Biochemist: The target is a phosphohistidine phosphatase from Alphaproteobacteria: MTLEHLILMRHAKSSWQHDGLTDHQRPLNKRGRRAAHAIGALLKARELTPDHIWSSDSQRTRETVAHAFPGIDIVPVWQNGFYHASANQVLYVCGEHGEPKGQTLLLMGHNPGWEDLLFHFSDLSRRMPTGACAIFKRANTETDWLENESWKLEDLLYPRDFES

The starting design is a 91-residue minibinder: DDDDDDDDDDDDDDDDDFYDEEDPYSFDDYLDDITTFLARALDKYPGGYITDADFDEILYYARALAKAKNKEEFKAIYEELRAFLRRLGII

What is the site like?

Structural biologist: It is rich in arginines, including target Arg10, Arg26 and Arg60, with Trp16, His84 and Pro112 offering rings to lean against. The binder meets it with its second helix, the preceding loop, and parts of its first and fourth helices. Every structure and binding outcome here is computed, not measured.

Biochemist: We begin with L31Y+T36N. Binder Leu31 rests on target Trp16, and binder Thr36 hydrogen-bonds to target His84. Is the pair harmful or helpful?

Structural biologist: Neither, the predictions suggest, so the parent, our best design so far, stays. Tyr31 keeps the Trp16 contact and Asn36 bonds to the target's Asn111 backbone, but binder Asp32 loses target His11 and Arg60. Gains and losses may cancel.

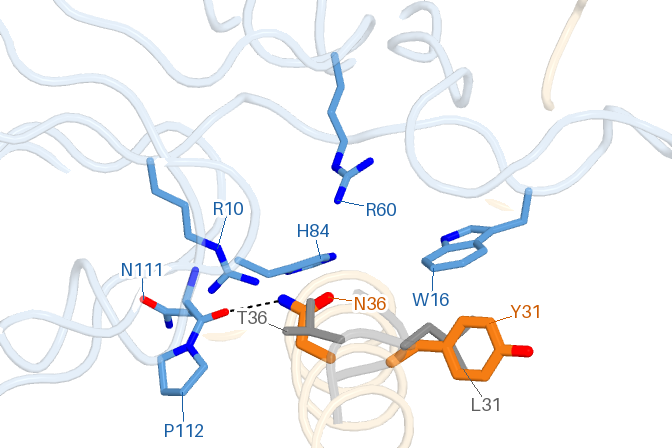
L31Y+T36N near target Trp16, His84 and Asn111, with old side chains gray, new ones orange and target residues blue. Dashes in these pictures mark polar contacts in a single prediction; the description keeps to bonds found in a majority of the models.

Biochemist: In D12N+E79L, binder Asp12 only grazes the target, while Glu79 forms a salt bridge with target Arg127. Does this variant bind more tightly than the parent?

Structural biologist: No, about as tightly in the model, and the parent stays. Neither new residue makes steady contact, so that bridge looks dispensable.

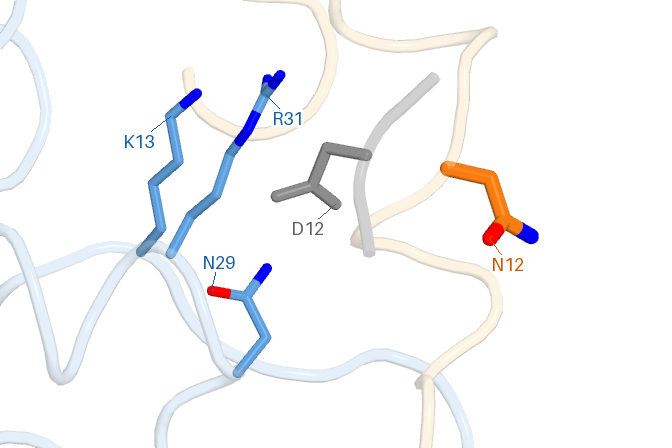
D12N beside target Lys13, Asn29 and Arg31.

Biochemist: With D7K+D10Y, binder Asp7 has no steady partner and Asp10 touches target Gln17. Is binding worse or better?

Structural biologist: Predicted binding is unchanged, so neither is kept. Lys7 takes over Gln17 and Tyr10 holds nothing steadily, apparently an even trade.

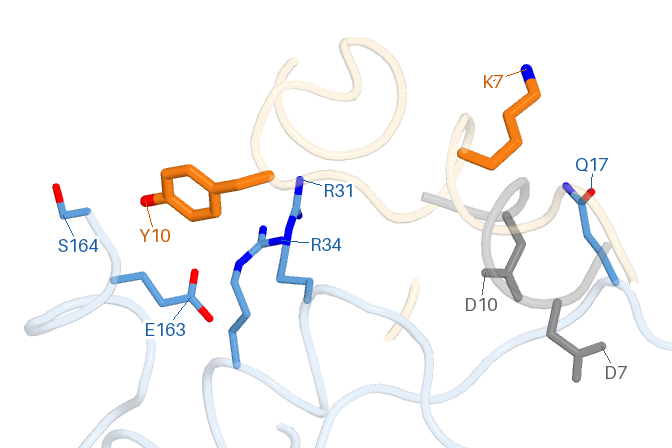
D7K+D10Y with target Gln17, Arg31 and Arg34, the old binder laid onto the new pose.

Biochemist: Take D23P+D32S. Binder Asp23 bonds through its backbone to target Arg160; Asp32 bridges to target Arg10, Arg26 and Arg60 and hydrogen-bonds to His11. Harmful or helpful?

Structural biologist: Harmful, by prediction, so both are dropped. Pro23 lies against target Arg127 and Tyr158 instead, and Ser32 only brushes its surroundings. Removing an acid from an arginine cluster is a plausible cause, though the proline also disturbs its loop's contacts.

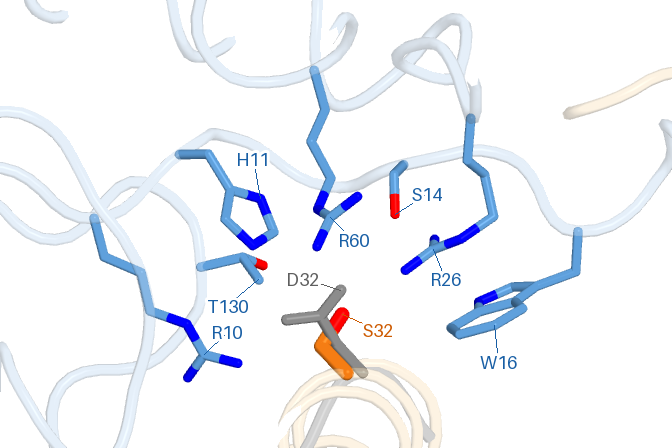
D32S among target Arg10, His11, Arg26 and Arg60.

Biochemist: In T35N+A39H, binder Thr35 leans on target Trp16 and Ala39 has no steady contact. Is the variant a tighter binder?

Structural biologist: Yes, it is predicted to be tighter, and becomes the parent. Asn35 keeps Trp16 and adds a hydrogen bond to the target's Asp23, while His39 reaches that aspartate and target His84. Either addition might outweigh binder Asp32 losing its Arg60 bridge.

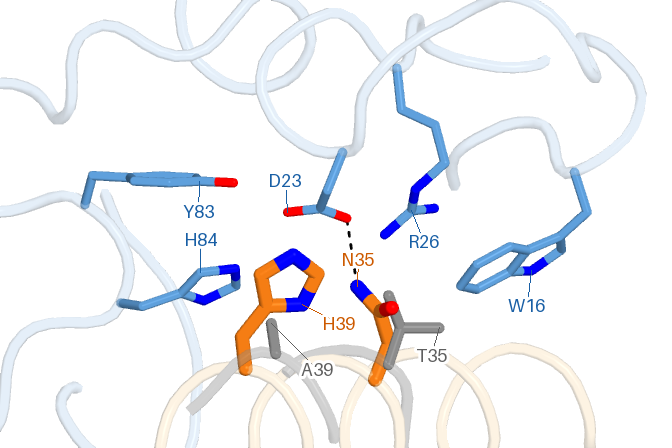
T35N+A39H near target Trp16, Asp23 and His84.

Biochemist: L31M alone replaces the leucine on target Trp16. Worse or better?

Structural biologist: Neither; computed binding is level and leucine stays. Methionine covers the same ring, presumably as an equivalent greasy partner.

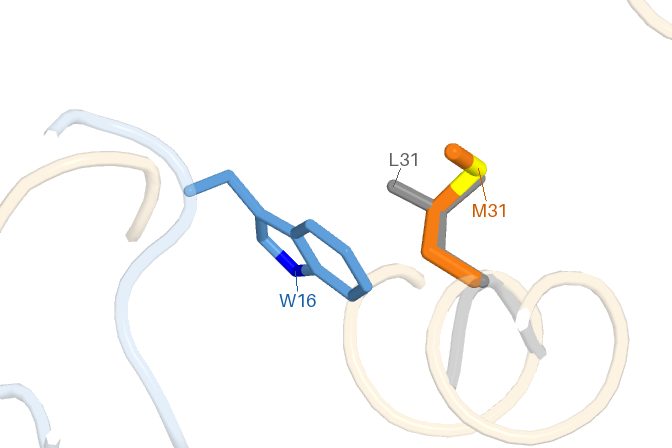
L31M against target Trp16.

Biochemist: Now Y25F+D28L. Binder Tyr25 hydrogen-bonds to target Arg10 and Asn111 and lies against Arg127 and Pro129; binder Asp28 touches target Lys13. Does the pair harm or help?

Structural biologist: It does great harm in the prediction and is discarded. Phe25 keeps the ring contacts but has no hydroxyl for hydrogen bonding, and Leu28 puts a hydrocarbon where an acid faced Lys13. This round cannot separate those costs.

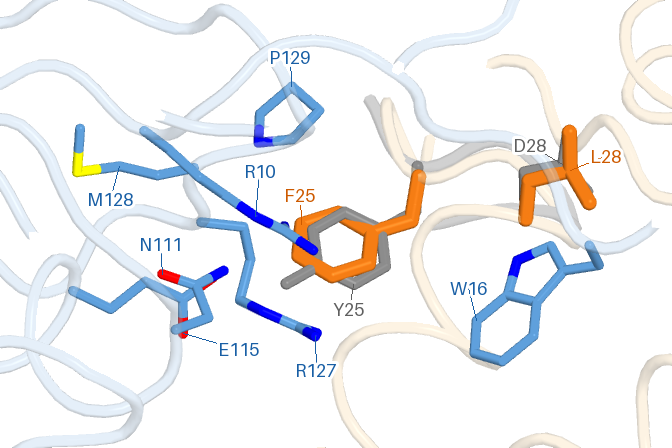
Y25F+D28L with target Arg10, Asn111, Arg127 and Pro129.

Biochemist: D28E+R82E changes that same Lys13 neighbor, plus binder Arg82, which bridges to target Glu115 and sits near Arg127. Tighter than the parent?

Structural biologist: No, less tight according to the model, so the parent stands. Glu28 still touches Lys13. Glu82 pairs with Arg127, which binder Glu79 loses, and faces the like charge of Glu115. That repulsion may be the cost, though Glu28 is not cleared.

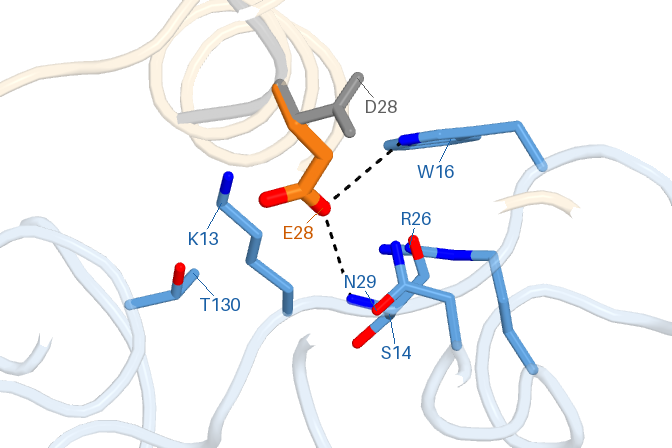
D28E near target Lys13, Ser14 and Trp16.

Biochemist: For N35A+T36D, binder Asn35 contacts the target's Trp16 and Asp23, and Thr36 bonds to His84. Is binding worse or better?

Structural biologist: Far worse, as predicted, and neither is kept. Asp36 retains His84, but Ala35 cannot bond to target Asp23, and binder Asp32 loses target Arg10 and His11. Perhaps the missing bond matters, or the extra acid unsettles its acidic neighbors.

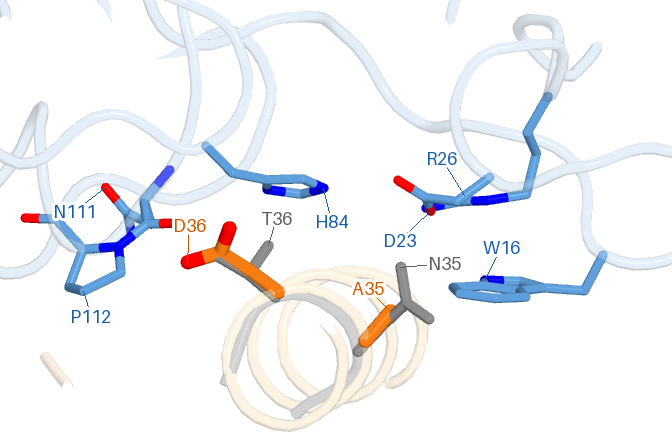
N35A+T36D near target Trp16, Asp23 and His84.

Biochemist: Consider D29E+D32N. Binder Asp29 touches target Pro129 and hydrogen-bonds to Thr130; Asp32 engages target Arg10, Arg26 and His11. Harmful or helpful?

Structural biologist: Very harmful, the model indicates, so the parent remains. Glu29 keeps its bonds, but Asn32 trades the salt bridges for a hydrogen bond to target Trp16, and the binder shifts position. As with serine, I suspect the lost charge, although neither substitution came alone.

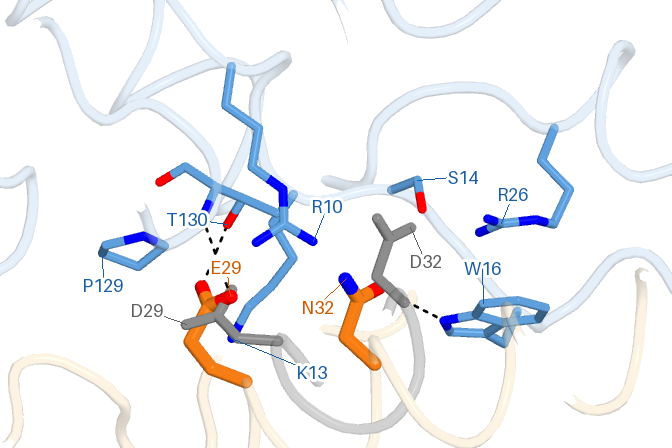
D29E+D32N with target Arg10, Trp16, Arg26 and Thr130.

Biochemist: In D10E+D32E, binder Asp10 hardly meets target Gln17, and Asp32 has the partners just described. Does this bind more tightly?

Structural biologist: Yes, tighter binding is predicted, and both mutations carry forward. Glu32 bridges to target Arg26 and Arg60, rather than Arg10, and lies along His11, Trp16 and Thr130. Glu10 has no steady contact, so the longer acid at 32 is the likelier contributor, though it isn't isolated.

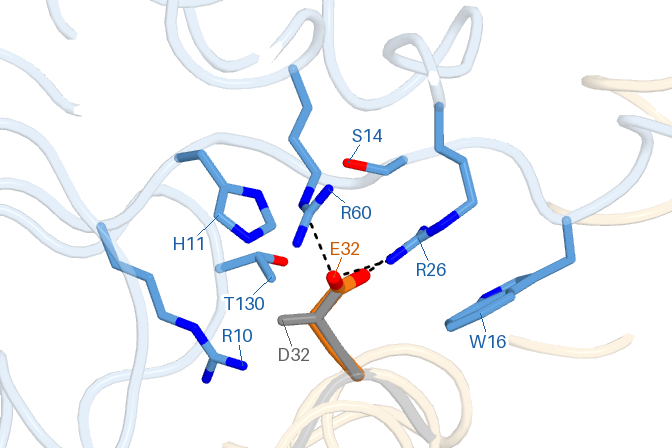
D32E among target His11, Trp16, Arg26 and Arg60.

Biochemist: With D8E+Y25F, binder Asp8 skims target Ser15, and Tyr25 now bonds to target Arg10, Asn111 and Glu115. Worse or better?

Structural biologist: Neither, computationally, so the parent stays. Glu8 bonds to Ser15, while Phe25 sits against target Arg127, Met128 and Pro129. The hydroxyl looks dispensable here, which casts suspicion on D28L in the earlier pairing, though the parent has changed and Glu8 could compensate.

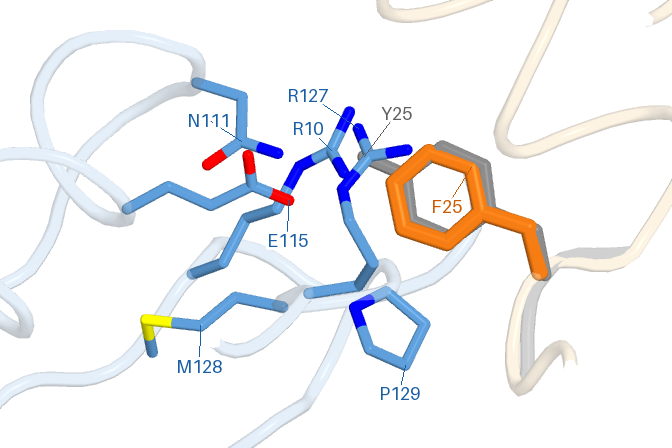
Y25F near target Arg10, Asn111, Glu115 and Pro129.

Biochemist: T36S trims a methyl from the threonine bonded to target His84. Is that harmful or helpful?

Structural biologist: Helpful, the prediction says, and this is the new parent. Ser36 bonds to the target's Asn111 backbone instead; binder Asp33 also gains Asn111, and His39 gains target Tyr83. Asn36 made that backbone bond without a net gain, alongside L31Y, so serine's small size may matter too.

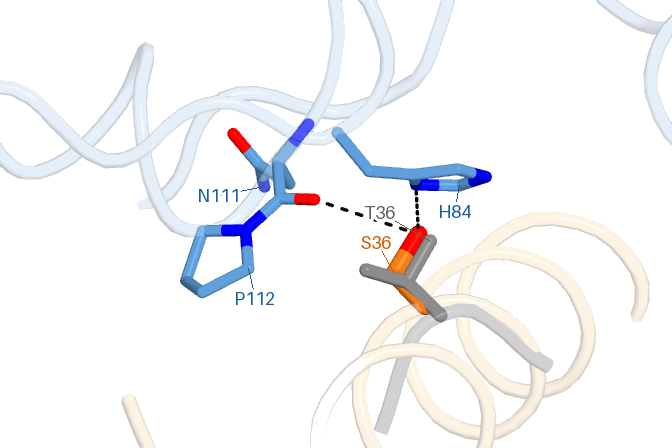
T36S beside target His84, Asn111 and Pro112.

Biochemist: In D5P+D8E, binder Asp5 grazes target Lys30, while Asp8 now touches Lys30 and bridges to target Arg33. Is binding any tighter?

Structural biologist: No, it is modelled as about equal, and the parent stays. Neither replacement holds the target steadily, suggesting this end of the first helix contributes little.

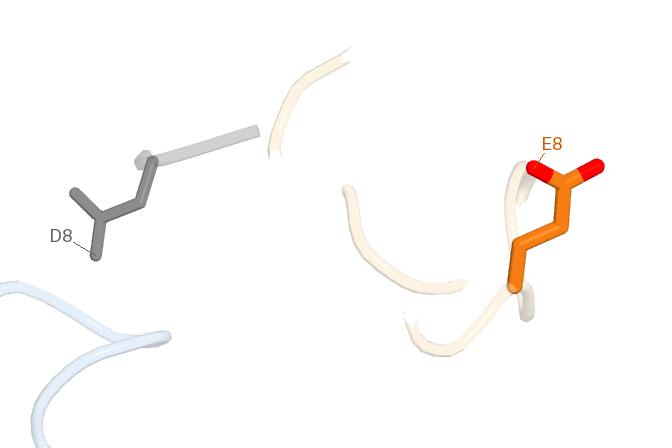
D8E, with the old binder laid onto the new pose and no target residue near enough to draw.

Biochemist: And L31M on this parent, where leucine still rests on target Trp16: worse or better?

Structural biologist: Neither, by prediction, so leucine remains. Methionine again meets Trp16 and seems interchangeable with it.

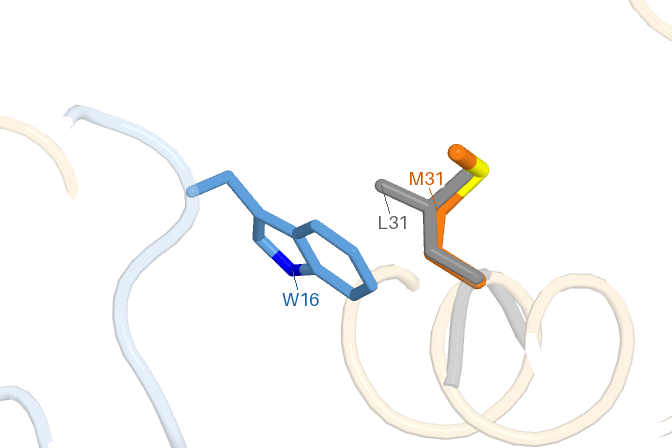
L31M beside target Trp16.

Biochemist: Which design is best overall?

Structural biologist: The one carrying D10E+D32E+T35N+T36S+A39H, with a confidently modelled interface and far better predicted binding than the start: DDDDDDDDDEDDDDDDDFYDEEDPYSFDDYLEDINSFLHRALDKYPGGYITDADFDEILYYARALAKAKNKEEFKAIYEELRAFLRRLGII

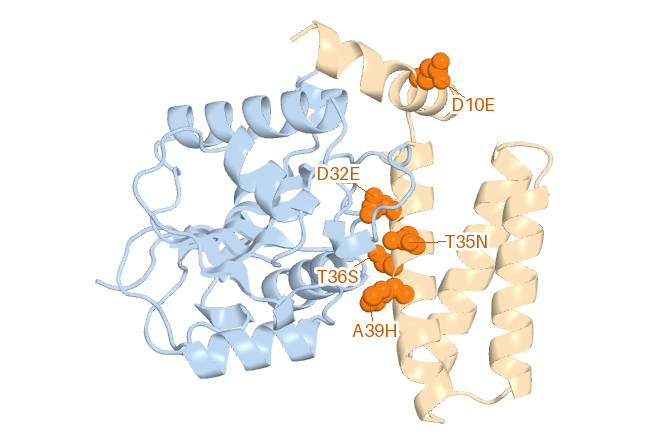
The whole final complex, target pale blue and binder pale orange, with side chains that differ from the start as orange spheres.

Biochemist: So what does this target want from a binder?

Structural biologist: The predictions favor a second helix that supplies acid to the arginines, with glutamate at binder position 32 facing target Arg26 and Arg60, and Asp33 facing Arg10. They favor a small hydroxyl at 36 for the target's Asn111 backbone and, as a pair, Asn35 for target Asp23 and His39 for Tyr83 and His84. Binder position 31 accepts leucine or methionine against Trp16, and probably tyrosine. Position 25 keeps an aromatic ring against target Pro129, Asp29 holds target Thr130, and Arg82 complements target Glu115. The mutated positions in the first helix appear forgiving.

The predictions argue against neutral residues at 32, leucine at 28, an acid at 82, and alanine at 35 with aspartate at 36. Each of those warnings comes from paired mutations, so the individual blame is an inference.